Client: My target is a STAS/SEC14 domain-containing protein from Bacteroidota, with this sequence: MNLYKNEFKNFDGMIYLNDEKVCIIYLKQKTTAYIAVEGFVDSATVRKLMMKTVELCSKMNVKSLLVDSSKLEVLRDEDVKWILQEVYPRFKLLPLKKIAYIKPGNTFGEISMKKLIPKNTSREFKQFSCIEEAEKWTYKSFNKINSSL

The starting design is a 68-residue minibinder: MRKLTKKEKELAEAQIQQMGEYVKNLDELTEEEVKGLIKEGKKLYKKTQSKEAKKYIKKAEEYLKSKQ

Predicted structure:
């Protein structure tokens, strides 16, 4: 998967995982982990992706997570349940402040990702239609001086 | 009809299985989501000729008709 070259060529990034349909890129300057998933991935790959993400977020004190599901075709309900039961409690133990989801382009993926959005804590979770909006929200702590342009 | 690769078959099988789960609880989905499932399901049936996909499309269509 060539996700790194296409999405982040203007940022320094460390490839933490790069498999056929999944990747993890650490963006040190933004204290952000970018993860991407494409197509269909089996449960073993889902677990590897998510546990490697937890590992990175812990090791590097990651503050925000960008989940690029824009090319996800399907995520099985048993994998959604596993993520909610095993991964999200681990995220609560981390200094992770924000998670941005980039919405899939098809109905199967979209319904699955909607199930991953938590209730009443949505300030830490937000869903977007494109990576540019997700990045803007995720990095808003980087103040820019308003100027007359 | 073009023969599906191994990877394409795996994706199609996963989508069919997941559509089966979604049609068990159609009332948890918006009308737009159910319409999207039918659209994607029909593409999936065209690729696979799956009897399961056809069955799930029919269930979703009957659900929409019942909502009038």
């Amino acid at each position: 998967m060539n996700l790194y070259k296409n999405e982040f060529k203007n940022f320094d990034g460390m490839i933490y995982l790069n498999d056929e349909k999944v990747c993890i890129i650490y963006l040190k300057q933004k204290t952000t982990a970018y993860i991407a998933v494409e197509g269909f991935v089996d449960s073993a790959t889902v677990r590897k992706l998510m546990m490697k993400t937890v590992e990175l977020c812990s090791k590097m004190n990651v503050k925000s997570l960008l989940v690029d599901s824009s090319k996800l075709e399907v995520l099985r309900d048993e994998d959604v349940k596993w993520i909610l039961q095993e991964v999200y409690p681990r995220f609560k133990l981390l200094p992770l402040k924000k998670i941005a989801y980039i919405k899939p382009g098809n109905t199967f993926g979209e319904i699955s990702m909607k199930k991953l959005i938590p209730k009443n804590t949505s300030r830490e979770f937000k869903q977007f239609s494109c990576i540019e909006e997700a990045e803007k929200w995720t990095y808003k702590s980087f103040n820019k001086i308003n100027s007359s342009l | 009809m073009r023969k599906l690769t191994k990877k394409e078959k795996e994706l199609a099988e996963a989508q069919i299985q997941q559509m089966g789960e979604y049609v068990k609880n159609l009332d948890e989905l918006t009308e737009e989501e159910v319409k999207g499932l039918i659209k994607e399901g029909k593409k999936l049936y065209k690729k696979t000729q799956s009897k399961e996909a056809k069955k799930y499309i029919k269930k979703a269509e009957e659900y929409l008709k019942s909502k009038q």

How does it sit?

Consultant: All the structures and binding effects here are model predictions, untested by any assay. The binder uses two of its three helices. On helix 1, Leu11, Ala14, Gln15 and Gln18 meet target loops carrying Phe40, Glu73, Val74, Arg76 and Asp77. Binder Met19 and Tyr22, together with helix 2, gather around a hydrophobic patch on a target helix, formed by Phe108 and Ile111. This design is our first baseline.

Client: Binder Met19 rests against target Phe108. What does Met19→Phe do?

Consultant: It outperforms the start in silico and becomes the baseline. Phe19 keeps that contact, and binder Tyr22 gains a hydrogen bond to the backbone of target Ser112. An aromatic ring probably makes a firmer partner for Phe108 than flexible methionine.

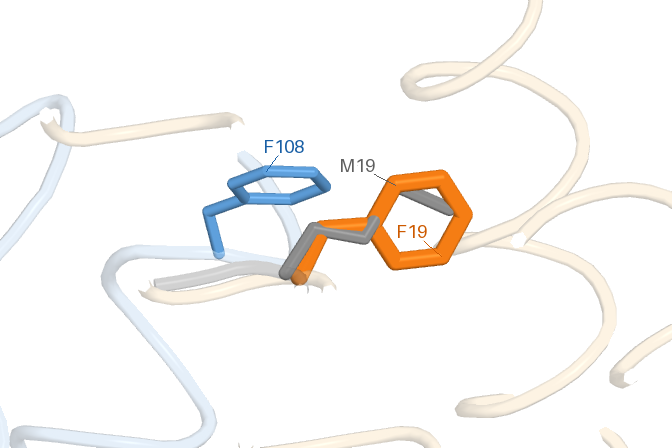
Met19→Phe beside target Phe108, with the old side chain gray, the new one orange and the target blue. Dashes in these pictures mark polar contacts in a single prediction; the text counts only contacts that most of the models share.

Client: What about Leu29→Arg, Leu37→His and Leu44→Gln? Leu29, in a loop, touches target Ile111. On helix 2, Leu37 covers target Thr107, Phe108 and Ile111, and Leu44 meets Phe108.

Consultant: The modelled interaction gets much weaker. Arg29 forms a salt bridge with target Glu110 but lies near the target's positive Lys114. His37 keeps only Thr107, while Gln44 still reaches Phe108. Polar side chains likely cover the hydrophobic patch poorly, though no single mutation can be blamed.

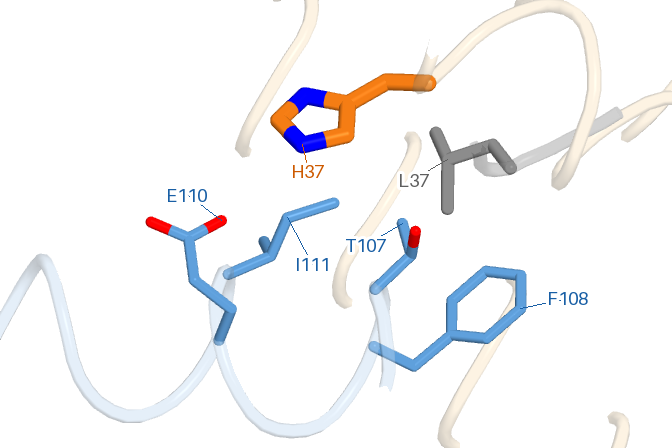
Leu37→His with target Thr107, Phe108, Glu110 and Ile111.

Client: And Gln18→Ile, Glu33→Asn and Gly36→Thr? Gln18 touches target Val74 and Arg76 and hydrogen-bonds to Asp77. On helix 2, Glu33 meets target Ile111 and pairs with Lys114, while Gly36 grazes Thr107.

Consultant: This variant underperforms badly in silico. It has no reliable placement on the target, so there are no new contacts to interpret. A lost salt bridge or added bulk at binder position 36 could contribute, but the mutations cannot be separated.

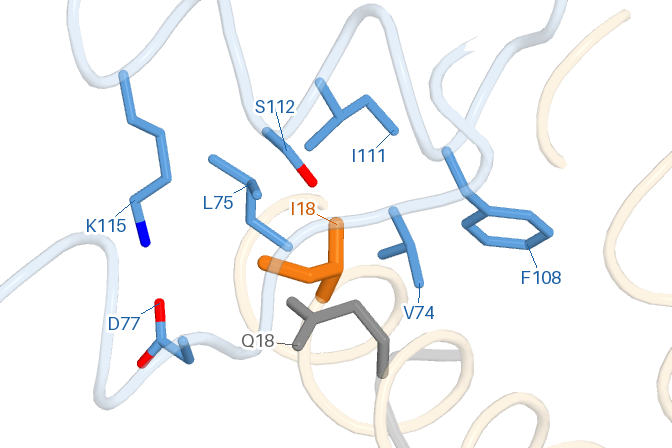
Gln18→Ile amid target residues including Val74, Asp77 and Ser112.

Client: Binder Tyr56, on helix 3, has no lasting contact with the target. How does Tyr56→Phe fare?

Consultant: Predicted affinity is essentially unchanged, and the baseline keeps tyrosine. Phe56 also stays clear of the target, so the hydroxyl seems to matter little.

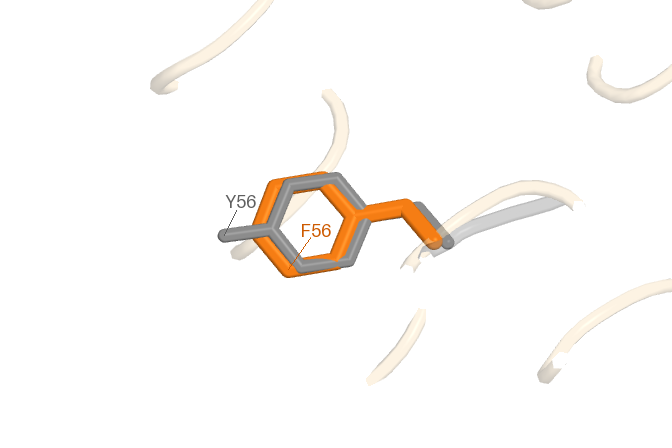
Tyr56→Phe, with no target residue near enough to draw.

Client: Binder Leu11 lies against target Phe40 and Glu73. What happens with Leu11→Phe?

Consultant: It is expected to reduce affinity sharply. Phe11 keeps both neighbours and adds target Val74, so the contacts don't explain the drop. Perhaps a rigid ring fits these loops less comfortably than leucine.

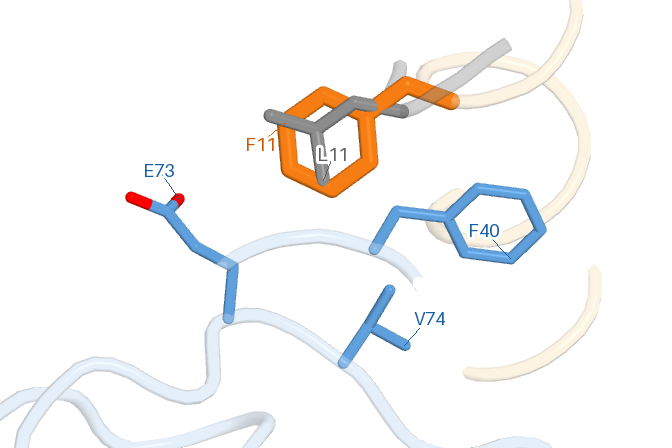
Leu11→Phe with target Phe40, Glu73 and Val74.

Client: Binder Gln15 spans target Val74 and Phe108. What about Gln15→Asn?

Consultant: The modelled interaction weakens greatly. Asn15 retains Phe108 but loses Val74. Binder Gln18 also leaves target Arg76, and binder Glu33 leaves target Ile111. Asparagine has the same amide on a shorter stalk, which suggests that reach matters here.

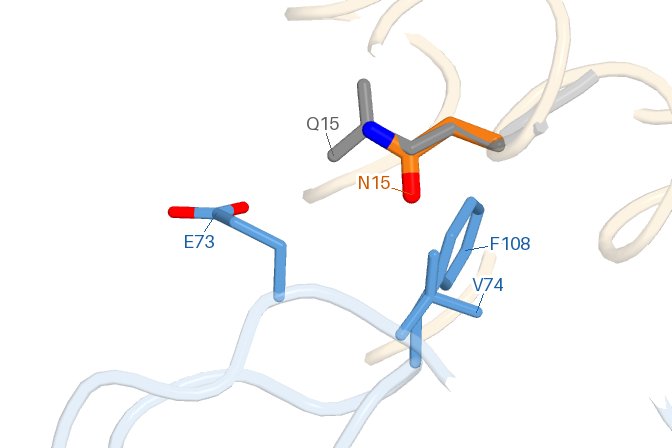
Gln15→Asn with target Glu73, Val74 and Phe108.

Client: How about Lys7→Arg, Leu37→Val and Leu44→Glu? Lys7, on helix 1, forms a salt bridge with target Glu20, and both leucines sit on the Phe108 patch.

Consultant: In silico, that underperforms by a wide margin. Arg7 keeps the bridge but approaches the target's positive Lys21. Val37 holds Phe108 while losing target Thr107 and Ile111, and Glu44 makes no steady contact. Thinner hydrophobic cover is a plausible cause.

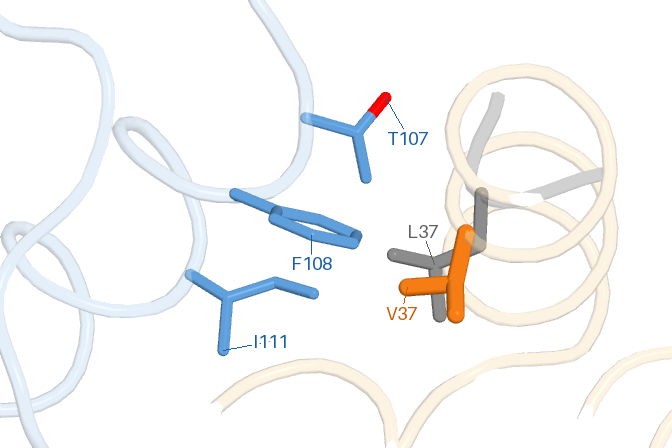
Leu37→Val with target Thr107, Phe108 and Ile111.

Client: Take Leu11→Ala, Tyr22→Phe and Leu37→Phe. The leucines touch the target's Phe40 region and Phe108 patch, respectively. Tyr22 contacts target Phe108 and Ile111, with hydrogen bonds to Ser112 and the Phe108 backbone.

Consultant: Together they are expected to reduce affinity greatly, and no dependable bound arrangement emerges. The variant removes a hydroxyl and changes side-chain size in both regions; any of those changes might unsettle the fit.

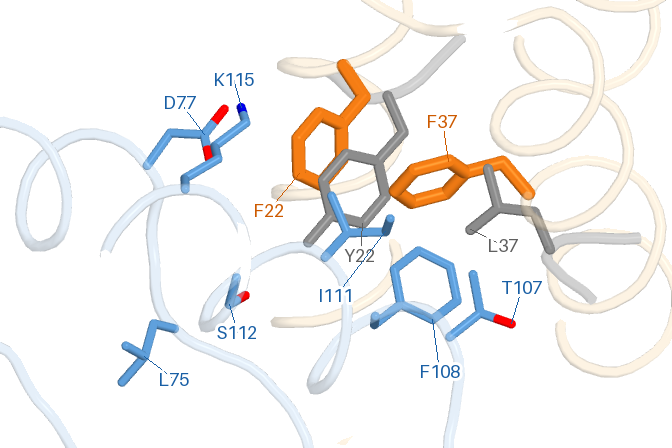
Tyr22→Phe and Leu37→Phe with target residues including Thr107, Phe108, Ile111 and Ser112.

Client: What of Glu33→Ser, Glu40→Leu and Gly41→Tyr, all on helix 2? Glu33 pairs with target Lys114. In the baseline, Glu40 lies along target Asn106, Thr107 and Phe108, hydrogen-bonding to the latter two, and Gly41 just brushes Phe108.

Consultant: The modelled interaction is far weaker, and the binder's position becomes uncertain. Glutamate may cap the exposed backbone at the start of the target helix, which leucine cannot do. The lost salt bridge or the bulky tyrosine could equally be responsible.

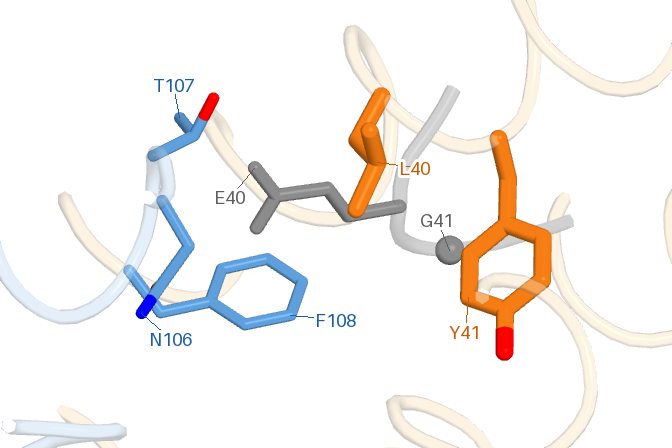
Glu40→Leu and Gly41→Tyr with target Asn106, Thr107 and Phe108.

Client: And Leu29→Ala, Glu33→Tyr and Leu37→Phe? All three original residues touch target Ile111.

Consultant: The variant underperforms the baseline in silico. Ala29 loses its contact, and Tyr33 trades target Ile111 and Lys114 for packing and a hydrogen bond with Glu110. Phe37 keeps leucine's partners. The new hydrogen bond probably fails to repay the lost packing and salt bridge.

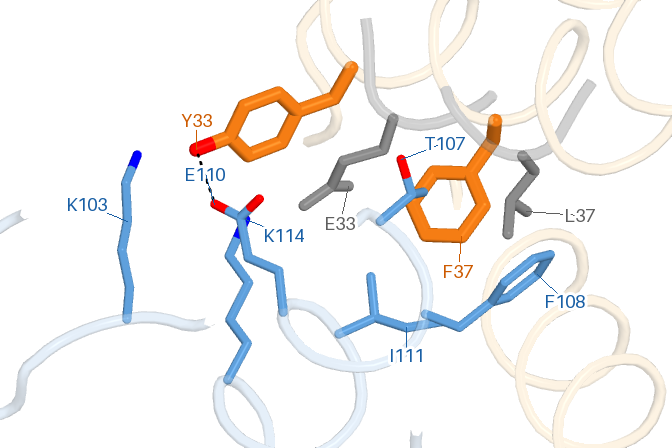
Leu37→Phe and Glu33→Tyr with target residues including Phe108, Glu110, Ile111 and Lys114.

Client: Binder Lys59, on helix 3, has no regular partner on the target. What does Lys59→Gln do?

Consultant: It performs about level with the baseline in silico and is not kept. Gln59 likewise stays out of the interface, presumably why removing the charge has little effect.

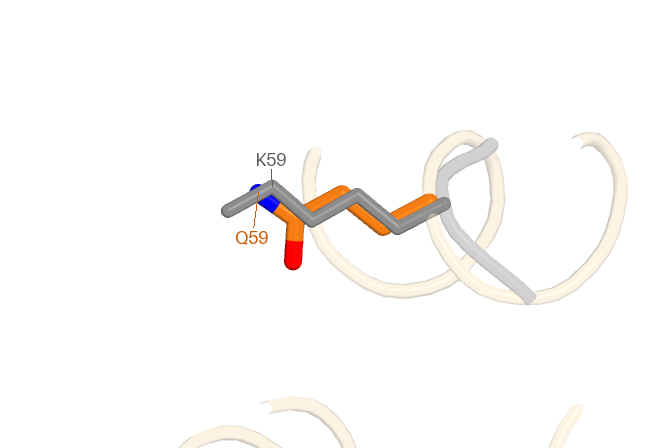
Lys59→Gln, with no target residue within drawing range.

Client: How do Leu11→Trp, Ala14→Lys and Glu21→Lys fare on helix 1? Leu11 and Ala14 touch target Phe40, and Glu21 sits near the target's similarly charged Asp77.

Consultant: A large loss of affinity is predicted. Trp11 keeps Phe40 but loses target Glu73, Lys14 lies against the target's positive Arg76, and Lys21 hardly reaches Asp77. Binder Gln15 also loses target Val74. The variant seems to exchange one repulsion for another while crowding the loops.

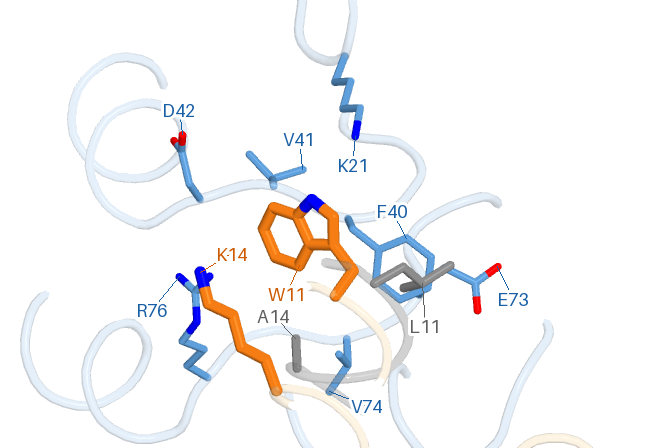
Leu11→Trp and Ala14→Lys with target residues including Phe40, Glu73, Val74 and Arg76.

Client: What about Tyr22→Ile alone? That tyrosine both packs against the target helix and hydrogen-bonds to it.

Consultant: The modelled interaction gets weaker. Ile22 still touches target Phe108 and Ile111, but the hydrogen bonds are gone, and binder Glu33 and Leu37 both slip off Ile111. Tyrosine's length and hydroxyl probably help seat this part of the interface.

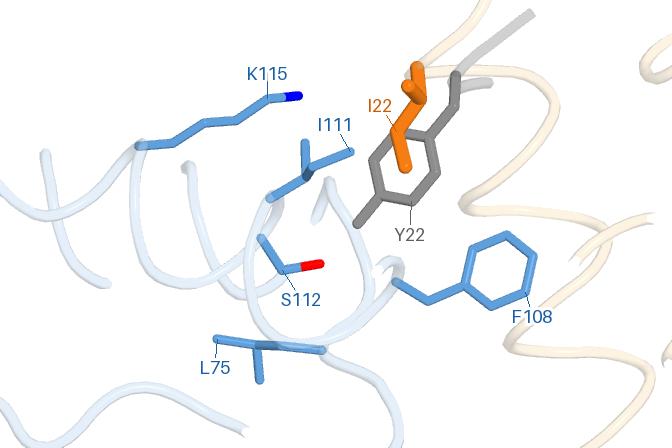
Tyr22→Ile with target residues including Phe108, Ile111 and Ser112.

Client: Binder Ala14 sits against target Phe40. How does Ala14→Leu compare?

Consultant: It underperforms heavily in silico. Leu14 still meets Phe40, but binder Gln15 loses target Val74, as it does in the variant containing Lys14. A larger residue here may nudge helix 1 away from the loops.

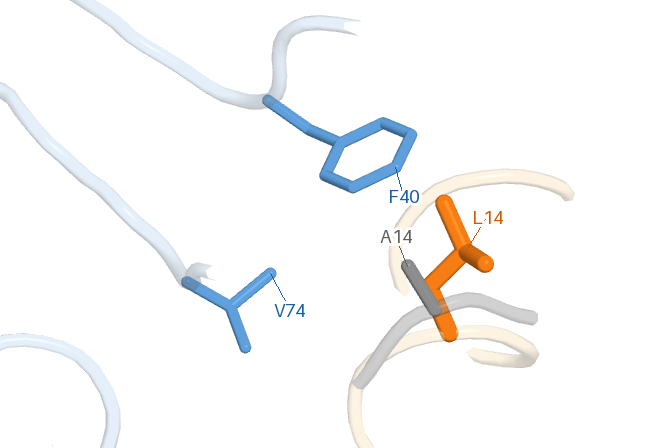
Ala14→Leu with target Phe40 and Val74.

Client: What about Gln18→Ile, Gly20→Ala and Tyr56→Phe? Gln18 engages target Val74, Arg76 and Asp77, while Gly20, on helix 1, and Tyr56 have no steady target contacts.

Consultant: This combination is expected to enhance affinity, and all three mutations join Phe19 in the baseline. Ile18 gives up the hydrogen bonds and nestles against target Asp77 and Ser112. Ala20 and Phe56 stay off the target. Binder Glu21 gains a salt bridge to target Lys115, binder Tyr22 shifts from target Phe108 towards Lys114, and binder Lys7 loses its bridge.

Isoleucine may improve packing, and alanine may steady the helix. Tyr56→Phe is neutral alone, but the other two cannot be disentangled. Since Ile18 is tolerated here, the earlier result with Asn33 and Thr36 may owe more to those companions.

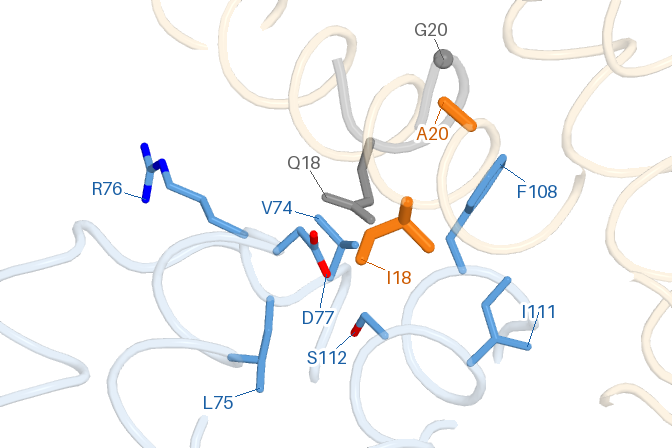
Gln18→Ile and Gly20→Ala with target residues including Val74, Arg76, Asp77 and Ser112.

Client: Binder Gly41 only skims target Phe108. What does Gly41→Ser do?

Consultant: It is expected to reduce affinity, so glycine stays. Ser41 makes no lasting target contact. Further away, binder Gln15 loses target Val74, and binder Ile18 loses target Asp77 and Ser112, although helix 1 picks up other loop contacts. Even a small side chain here may alter how the helices sit.

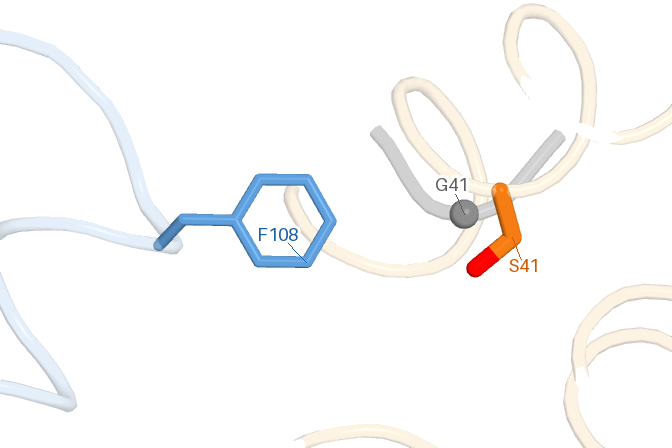
Gly41→Ser beside target Phe108.

Client: Which design is best overall?

Consultant: The one carrying Gln18→Ile, Met19→Phe, Gly20→Ala and Tyr56→Phe. It far outperforms the start in silico, with a confidently predicted interface. Its sequence is: MRKLTKKEKELAEAQIQIFAEYVKNLDELTEEEVKGLIKEGKKLYKKTQSKEAKKFIKKAEEYLKSKQ

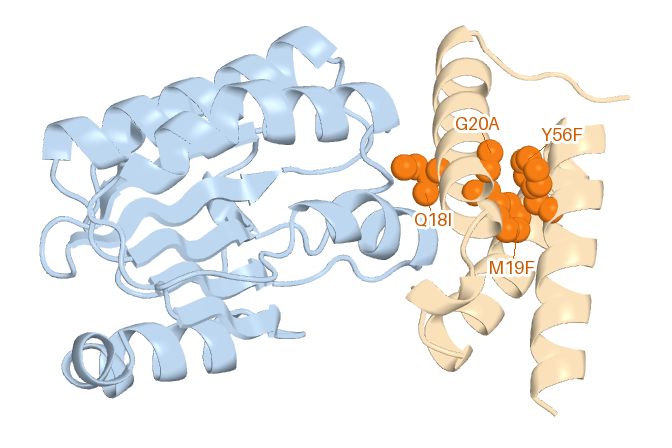
The final complex, with the target pale blue, the binder pale orange and side chains that differ from the start as orange spheres.

Client: So what does this target want from a binder?

Consultant: The predictions favor hydrophobic cover over target Phe108 and Ile111, supplied by binder Phe19, Leu29, Leu37 and Leu44. Around it they favor polar anchors: binder Tyr22 hydrogen-bonding to the target helix backbone, Glu33 pairing with target Lys114, and Glu40 bonding to target Thr107 and Phe108. The case for those leucines and glutamates rests on combined mutations.

Along helix 1, the predictions prefer leucine to an aromatic ring at binder position 11, a small alanine at 14, and a glutamine at 15 long enough to reach target Val74. Ile18 and Ala20 are favored in combination. They argue against adding bulk at binder positions 11, 14 or 41, shortening Gln15, or putting polar residues in place of the leucines on the patch. The mutations on helix 3 make little predicted difference by themselves.